Engineer: The target is an anti-sigma factor antagonist from Nocardiaceae: MPDSSSGPRFEIEVEAFGSTSVVTVIGDIDMTTTESFRSAIESALTASPTALVVDFTEVGFLGTSAMTVLVSAHDRVGEETSILVVANKPATRRPFELAGLTDVLSVHSTRTSAVESAQGSGPGTD

The starting binder is a nanobody: EVQLVESGGGVVQPGGSLRLSCVASRIIGDDYIFAWYRQTPGNQRDWLATIINERSTFYADSVKGRFTVSRDNAKNTVYLQMNSLRPEDTALYYCRDNLNEYWGQGTLVTVSS

The two are predicted to dock like this:
């Protein structure tokens, strides 16, 4: 019988919407997947977007190294690129809260909220 | 699990300086993210500063330019250097890492003439 198990998968997609890049992650970001995540973030930033949205909605575990990747990128790009995070589960949101990073990185509960914030749209779209 | 113990608080005059210490119960590496908070009676804890590694630091607007967070991994210690202290900086100060839900006892800073 072919192995069709639903074991942990790790997938990353990078999409562009105008000057906003969206990185969508599926699976866990741990020591075995951090380099793939880092590479995707660096690739998305190569185009010099005005905003980078990192969507963790389908992430089950967010390791400290993944947070370090994001904050290091934030520090490097400064005001030129806004980094926004979608984190709606305790496993992905709580580490940002505990480290005091929700004011440093723009953390949202939904992808729609993050993308709208990145594009400067008004509050009438929620 | 890393336990953190705050110390270095005391009484200081306005305009003075203090350095707070946060000693970890085991060796800390650059993968640990640390933050400082403070709390006045009747209020929630306020975030002050976060340190990722020796060069990546972030500050709340209320302390930017006056407070500096640093770390010495060889001593398992995170520091908060507080300069130009004001009476409104009087609070109980806490440190925290990104993996631990537990608050320590904190260290008290009193700024008064």
């Amino acid at each position: 019988m072919p192995d069709s198990s639903s074991g942990p998968r790790f997938e990353i997609e990078v999409e562009a919407f105008g000057s906003t890049s969206v990185v969508t992650v599926i699976g866990d970001i741990d020591m075995t997947t951090t380099e793939s995540f880092r590479s995707a973030i660096e690739s998305a930033l190569t185009a010099s977007p005005t905003a980078l949205v990192v969507d963790f909605t389908e992430v089950g575990f967010l390791g400290t190294s993944a947070m370090t990747v994001l904050v290091s990128a934030h520090d490097r790009v400064g005001e030129e690129t806004s980094i926004l995070v979608v984190a709606n589960k305790p496993a992905t949101r709580r580490p940002f809260e505990l480290a005091g990073l929700t004011d440093v990185l723009s953390v949202h509960s939904t992808r729609t909220s993050a993308v709208e914030s990145a594009q400067g749209s008004g509050p009438g779209t929620d | 699990e890393v336990q953190l113990v705050e110390s270095g608080g005391g009484v200081v005059q306005p305009g003075g300086s203090l350095r707070l210490s946060c000693v970890a119960s085991r060796i800390i590496g650059d993968d640990y993210i640390f933050a400082w908070y403070r709390q006045t009676p009747g209020n929630q804890r306020d975030w002050l500063a976060t340190i990722i590694n020796e060069r990546s630091t972030f500050y709340a607007d209320s302390v930017k330019g006056r407070f500096t967070v640093s770390r010495d991994n060889a001593k398992n210690t995170v520091y908060l250097q507080m300069n130009s202290l004001r009476p409104e900086d009087t609070a109980l100060y806490y440190c925290r890492d990104n993996l631990n839900e537990y608050w320590g006892q904190g260290t008290l800073v009193t700024v008064s003439s």

How does it sit?

Analyst: Structures and outcomes here come from computed predictions, not measured affinities. Numbering runs sequentially along each chain.

The nanobody covers a mostly helical patch. Its Ile33, Ile52 and Phe58 lie along the target's stretch from Thr64 to His74. Its Tyr37 and Thr50 hydrogen-bond to the target's backbone around Leu98 and Ala99, with framework Trp47 packed alongside.

Engineer: What comes of proline in place of Ile33 in CDR1 and serine in place of Asp97 in CDR3?

Analyst: The variant is inferior to the start by the score. Ile33 rested against target Thr64, Met67 and Ala99, while Asp97 grazed Leu98. Proline may distort the loop, but no reliable pose emerges.

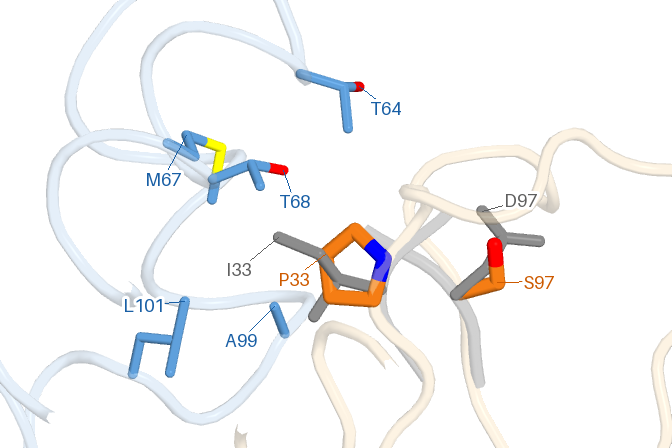
Proline in place of Ile33 and serine in place of Asp97, overlaid on the earlier pose near target Met67, with old side chains gray, new ones orange and target residues blue. Here and below, any dashes link polar atoms that lie close in one sampled model; only those that persist from model to model count as bonds in the text.

Engineer: And serine in place of Ile33, asparagine in place of Ser56 in CDR2, and isoleucine in place of Asn100 in CDR3?

Analyst: This is expected to be a weaker binder than the start. Its placement is uncertain. Ser56 and Asn100 hardly reached the target, so losing Ile33's nonpolar packing is a plausible cause.

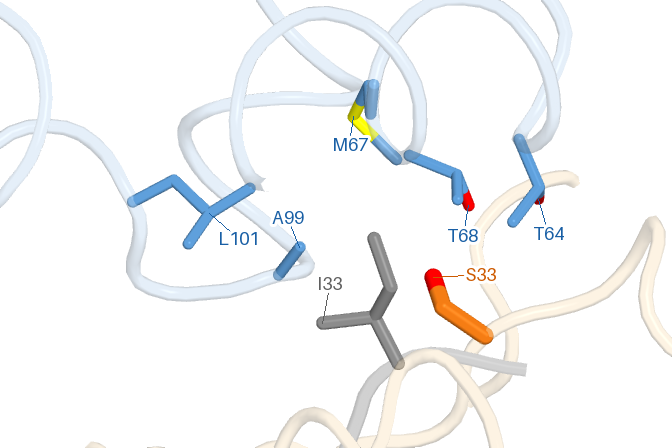
Serine in place of Ile33, near target Thr64, Met67 and Ala99.

Engineer: What about leucine in place of Thr50 and tyrosine in place of Arg55, both in CDR2?

Analyst: They are predicted to destabilize the complex. Arg55 had no lasting contact, but Thr50 hydrogen-bonded to target Ala99's backbone and touched Leu101. Leucine's lack of a hydroxyl may matter, though the pose is unresolved.

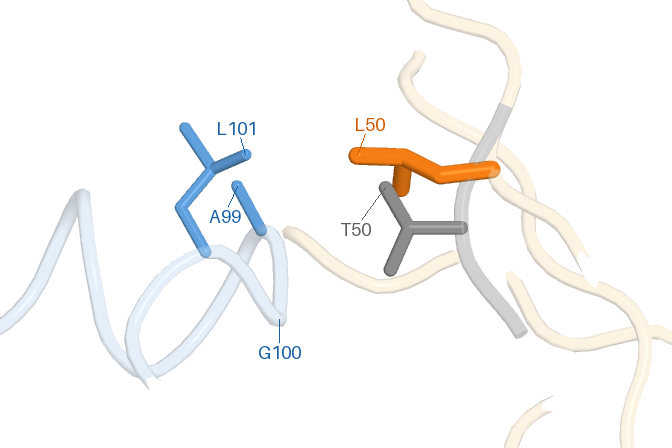
Leucine in place of Thr50, near target Ala99 and Leu101.

Engineer: Valine in place of Ile52 in CDR2, with asparagine in place of Ser56?

Analyst: This variant is far superior by the score and becomes the best design so far. Valine keeps the packing against target Thr68 and Val71. Where serine only brushed target Asp75, the longer asparagine hydrogen-bonds to it and leans on Val71. That reach probably helps, although the mutations come together.

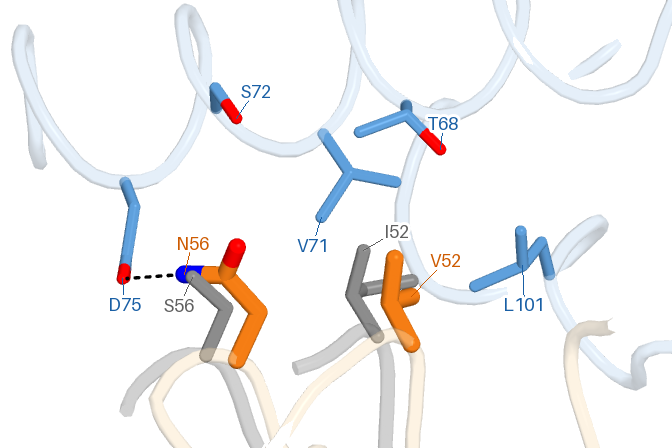
Valine in place of Ile52 and asparagine in place of Ser56, near target Thr68, Val71 and Asp75.

Engineer: On that design, what of serine in place of Ala35 in CDR1, glycine in place of Asn53 in CDR2, and threonine in place of Asp97?

Analyst: A much weaker binder is expected. Ala35 sat against target Ala99, while the others made only glancing contact. A polar serine may suit that spot poorly, but there is no dependable pose to check.

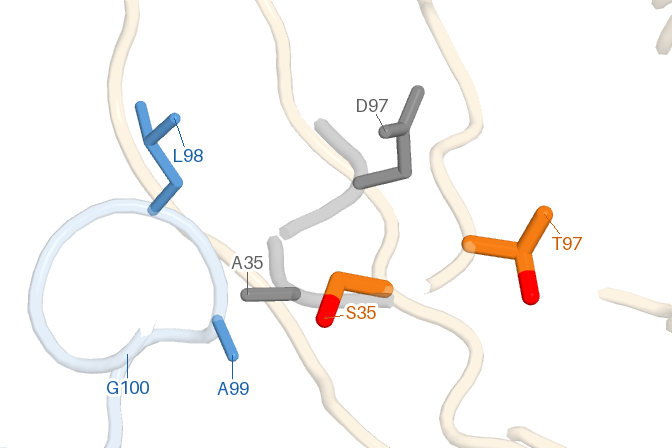
Serine in place of Ala35 and threonine in place of Asp97, near target Leu98 and Ala99.

Engineer: Histidine in place of Val52, with lysine in place of Arg55?

Analyst: The pair is predicted to destabilize the complex greatly. Val52 lay against target Thr68 and Val71, and Arg55 skimmed Asp75. The new arrangement is unclear; a rigid, polar ring may fit badly where valine sat.

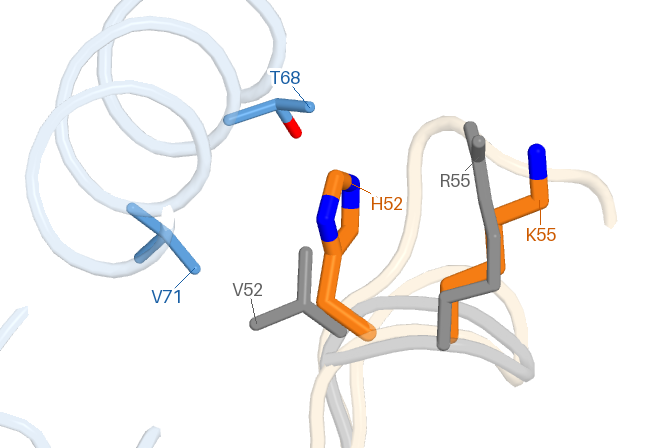
Histidine in place of Val52 and lysine in place of Arg55, overlaid on the earlier pose near target Thr68 and Val71.

Engineer: How about methionine in place of Asp30 and glycine in place of Asp31 in CDR1, plus aspartate in place of Asn98 in CDR3?

Analyst: By the score, that is far inferior. Asp30 grazed target Thr64, to which Asn98 and Asp31's backbone both hydrogen-bonded. With no trustworthy pose, a looser loop or a charge beside target Ala99 is only a guess.

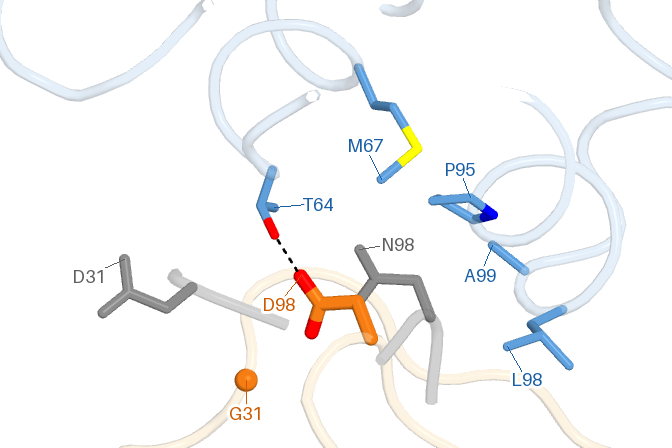
Aspartate in place of Asn98 and glycine in place of Asp31, near target Thr64 and Ala99.

Engineer: Tyrosine in place of Val52 and tryptophan in place of Asn98?

Analyst: Predicted binding is much weaker. Val52 sat against target Val71 and Asn98 against target Ala99, so either large ring might crowd the interface. The variant cannot be placed reliably.

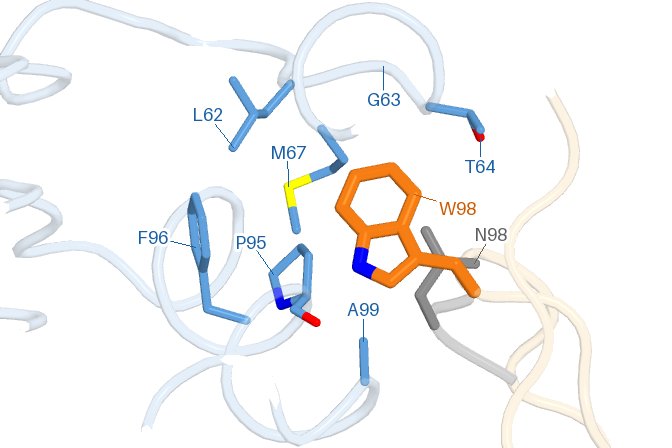
Tryptophan in place of Asn98, near target Thr64, Met67 and Pro95.

Engineer: Isoleucine in place of Thr50, with glutamine in place of Arg55?

Analyst: Strong destabilization is predicted. No clear pose results, but the hydroxyl by target Ala99's backbone is again gone. That suggests Thr50 matters, although Arg55 changes in both variants too.

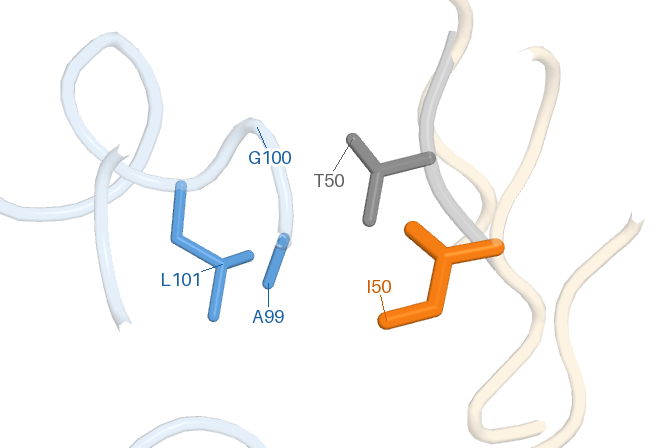
Isoleucine in place of Thr50, near target Ala99 and Leu101.

Engineer: Within CDR3, what about lysine in place of Asn98, leucine in place of Asn100 and tryptophan in place of Glu101?

Analyst: The score puts this far below the best design so far. Glu101 formed a salt bridge with target Arg94, which tryptophan cannot, and lysine brings positive charge nearby. Either could hurt, though the geometry is uncertain.

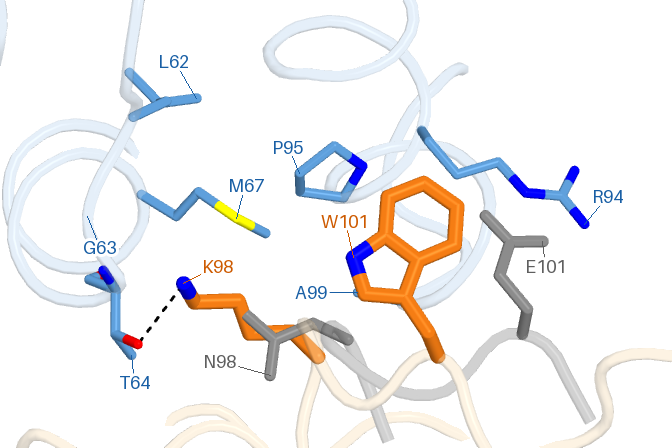
Lysine in place of Asn98 and tryptophan in place of Glu101, near target Thr64 and Arg94.

Engineer: Histidine in place of Val52, now with leucine in place of Phe58 in CDR2?

Analyst: This is expected to be a far weaker binder. Phe58 spanned target Val71, His74, Leu101 and Val104, a largely nonpolar surface that leucine may cover less well. However, the pose is unsettled, and histidine could be responsible.

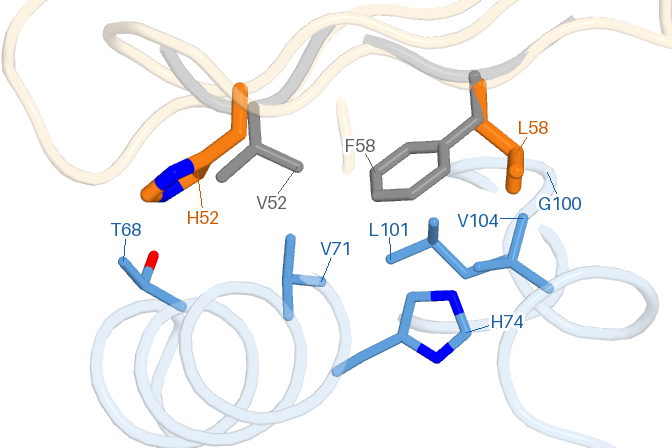
Leucine in place of Phe58 and histidine in place of Val52, overlaid on the earlier pose near target Val71 and Val104.

Engineer: What about phenylalanine in place of Ile28 in CDR1, phenylalanine in place of Asn98, and aspartate in place of Leu99 in CDR3?

Analyst: Together they are predicted to stabilize the complex, and all carry forward. Phe98 hydrogen-bonds to target Thr64 through its backbone and extends the packing from Ala99 to Met67 and Leu98, a hydrophobic patch that plausibly suits its ring. Phe28 makes no lasting contact and Asp99 very little. Elsewhere, binder Asp31 trades its bond to Thr64 for a salt bridge with target Arg38, and binder Trp47 meets target Ala99 as Ile33 and Ala35 leave it.

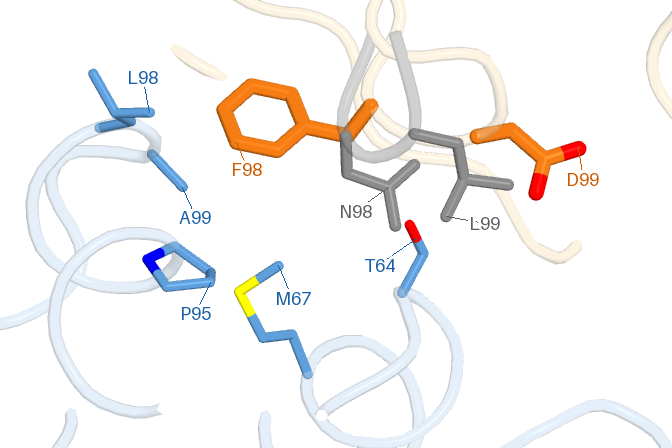
Phenylalanine in place of Asn98 and aspartate in place of Leu99 near target Met67 and Leu98, with the old binder overlaid on the new pose.

Engineer: Asparagine in place of Gly29 in CDR1, with serine in place of Asn56?

Analyst: That variant is inferior by the score. Position 29 has no steady contact either way. Serine still hydrogen-bonds to target Asp75 but loses asparagine's packing on Val71 and Asp75, suggesting that the packing counts.

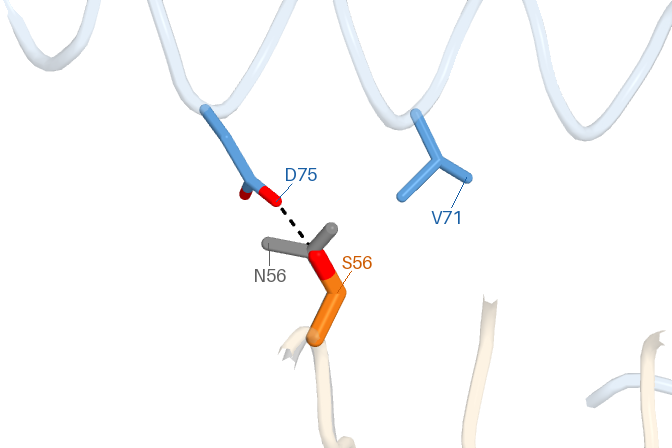
Serine in place of Asn56, near target Val71 and Asp75.

Engineer: Lysine in place of Tyr32 in CDR1, and serine in place of Asn53?

Analyst: Weaker binding is expected. Light touches on target Thr68 and Ser72 disappear. Perhaps more importantly, binder Ile33 loses packing, and Asp31 gives up its salt bridge while gaining a backbone bond to Thr68.

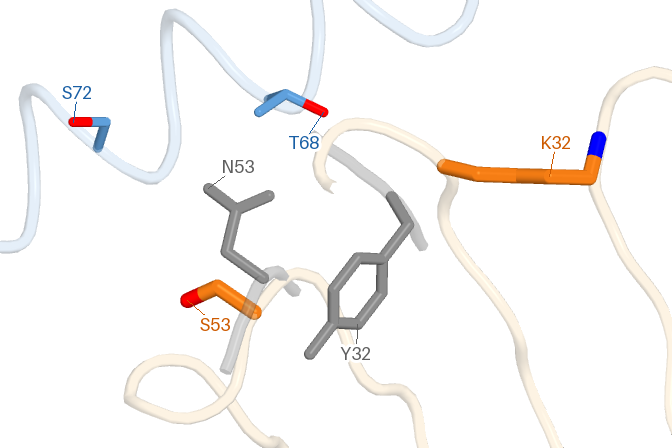
Lysine in place of Tyr32 and serine in place of Asn53, near target Thr68 and Ser72.

Engineer: Asparagine in place of Ile33, and histidine in place of Asp99?

Analyst: They are predicted to destabilize the complex severely. Both hydrogen-bond to target Thr64, and asparagine also to Thr68. Yet Ile33's packing on Thr64, Met67 and Thr68 vanishes, as does Asp31's salt bridge. The new bonds apparently cannot compensate.

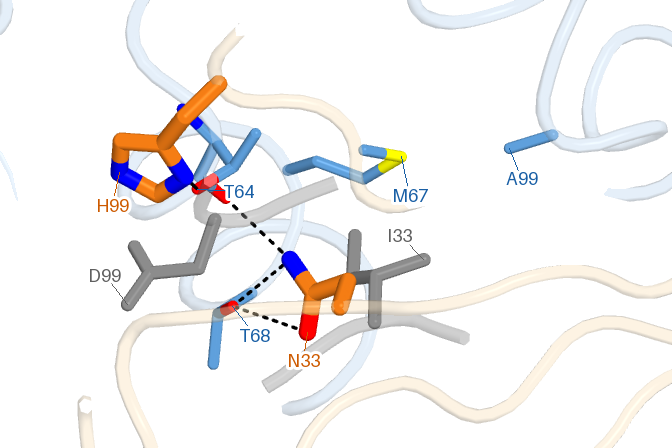
Asparagine in place of Ile33 and histidine in place of Asp99, near target Thr64 and Thr68.

Engineer: Asparagine in place of Tyr32, leucine in place of Ile33, and lysine in place of Val52?

Analyst: The result is inferior by the score. Leucine and lysine preserve the packing, and lysine adds a hydrogen bond to target Ser72. Binder Thr50 stops packing against target Ala99, but the contacts do not clearly explain the decline.

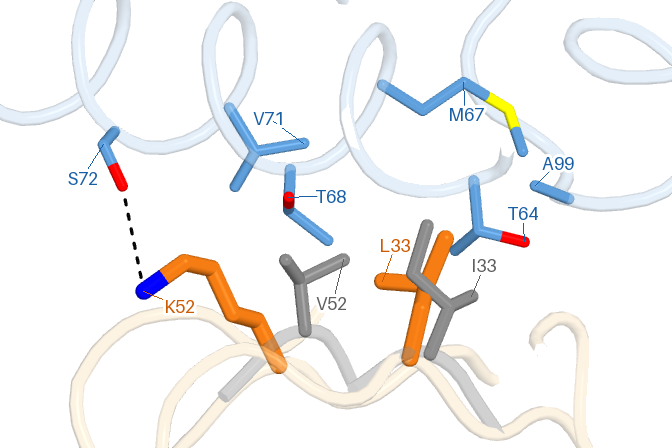
Leucine in place of Ile33 and lysine in place of Val52, near target Met67, Val71 and Ser72.

Engineer: Aspartate in place of Tyr32, with valine in place of Ile33?

Analyst: This is expected to be a stronger binder, and both mutations stay. Aspartate grazes target Thr68 as tyrosine did, and valine retains packing only on Thr64. Binder Asp31 gains a backbone hydrogen bond to Thr68, so smaller neighbors may let the loop settle better.

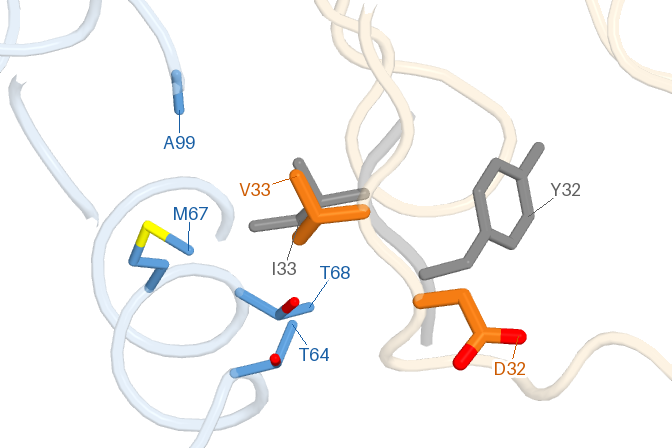
Valine in place of Ile33 and aspartate in place of Tyr32, near target Thr64 and Thr68.

Engineer: Which design is best overall?

Analyst: That one, far superior to the start by the score, with a confidently predicted interface. It carries Phe28, Asp32, Val33, Val52, Asn56, Phe98 and Asp99: EVQLVESGGGVVQPGGSLRLSCVASRIFGDDDVFAWYRQTPGNQRDWLATIVNERNTFYADSVKGRFTVSRDNAKNTVYLQMNSLRPEDTALYYCRDFDNEYWGQGTLVTVSS

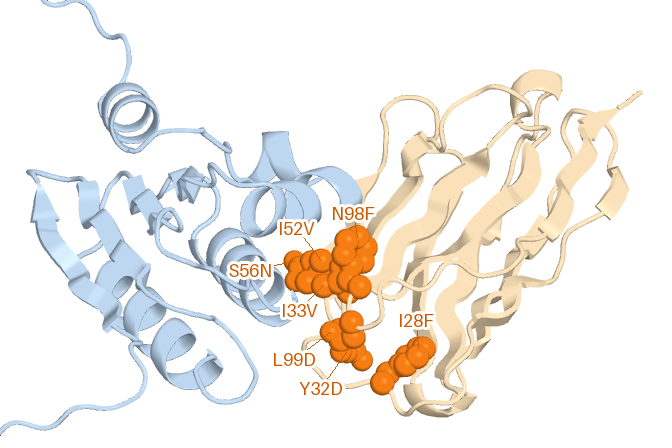
The final complex, with the target pale blue, the binder pale orange and side chains that differ from the start as orange spheres.

Engineer: What does this target want from a binder?

Analyst: The predictions favor a nonpolar core: Phe98 against target Met67, Leu98 and Ala99, Phe58 against target Val71, Leu101 and Val104, and compact valines at 33 and 52 along the helix. Around it, they favor binder Tyr37, Trp47 and Thr50 bonding to the target's backbone, acidic Asp31 pairing with target Arg38, Asn53 bonding to target Ser72, and Asn56 reaching target Val71 and Asp75.

They disfavor variants with proline or polar residues at binder position 33, rings or lysine at 52, purely nonpolar replacements for Thr50, or charge or tryptophan at 98. Since every variant combines mutations, each single-position preference remains an inference.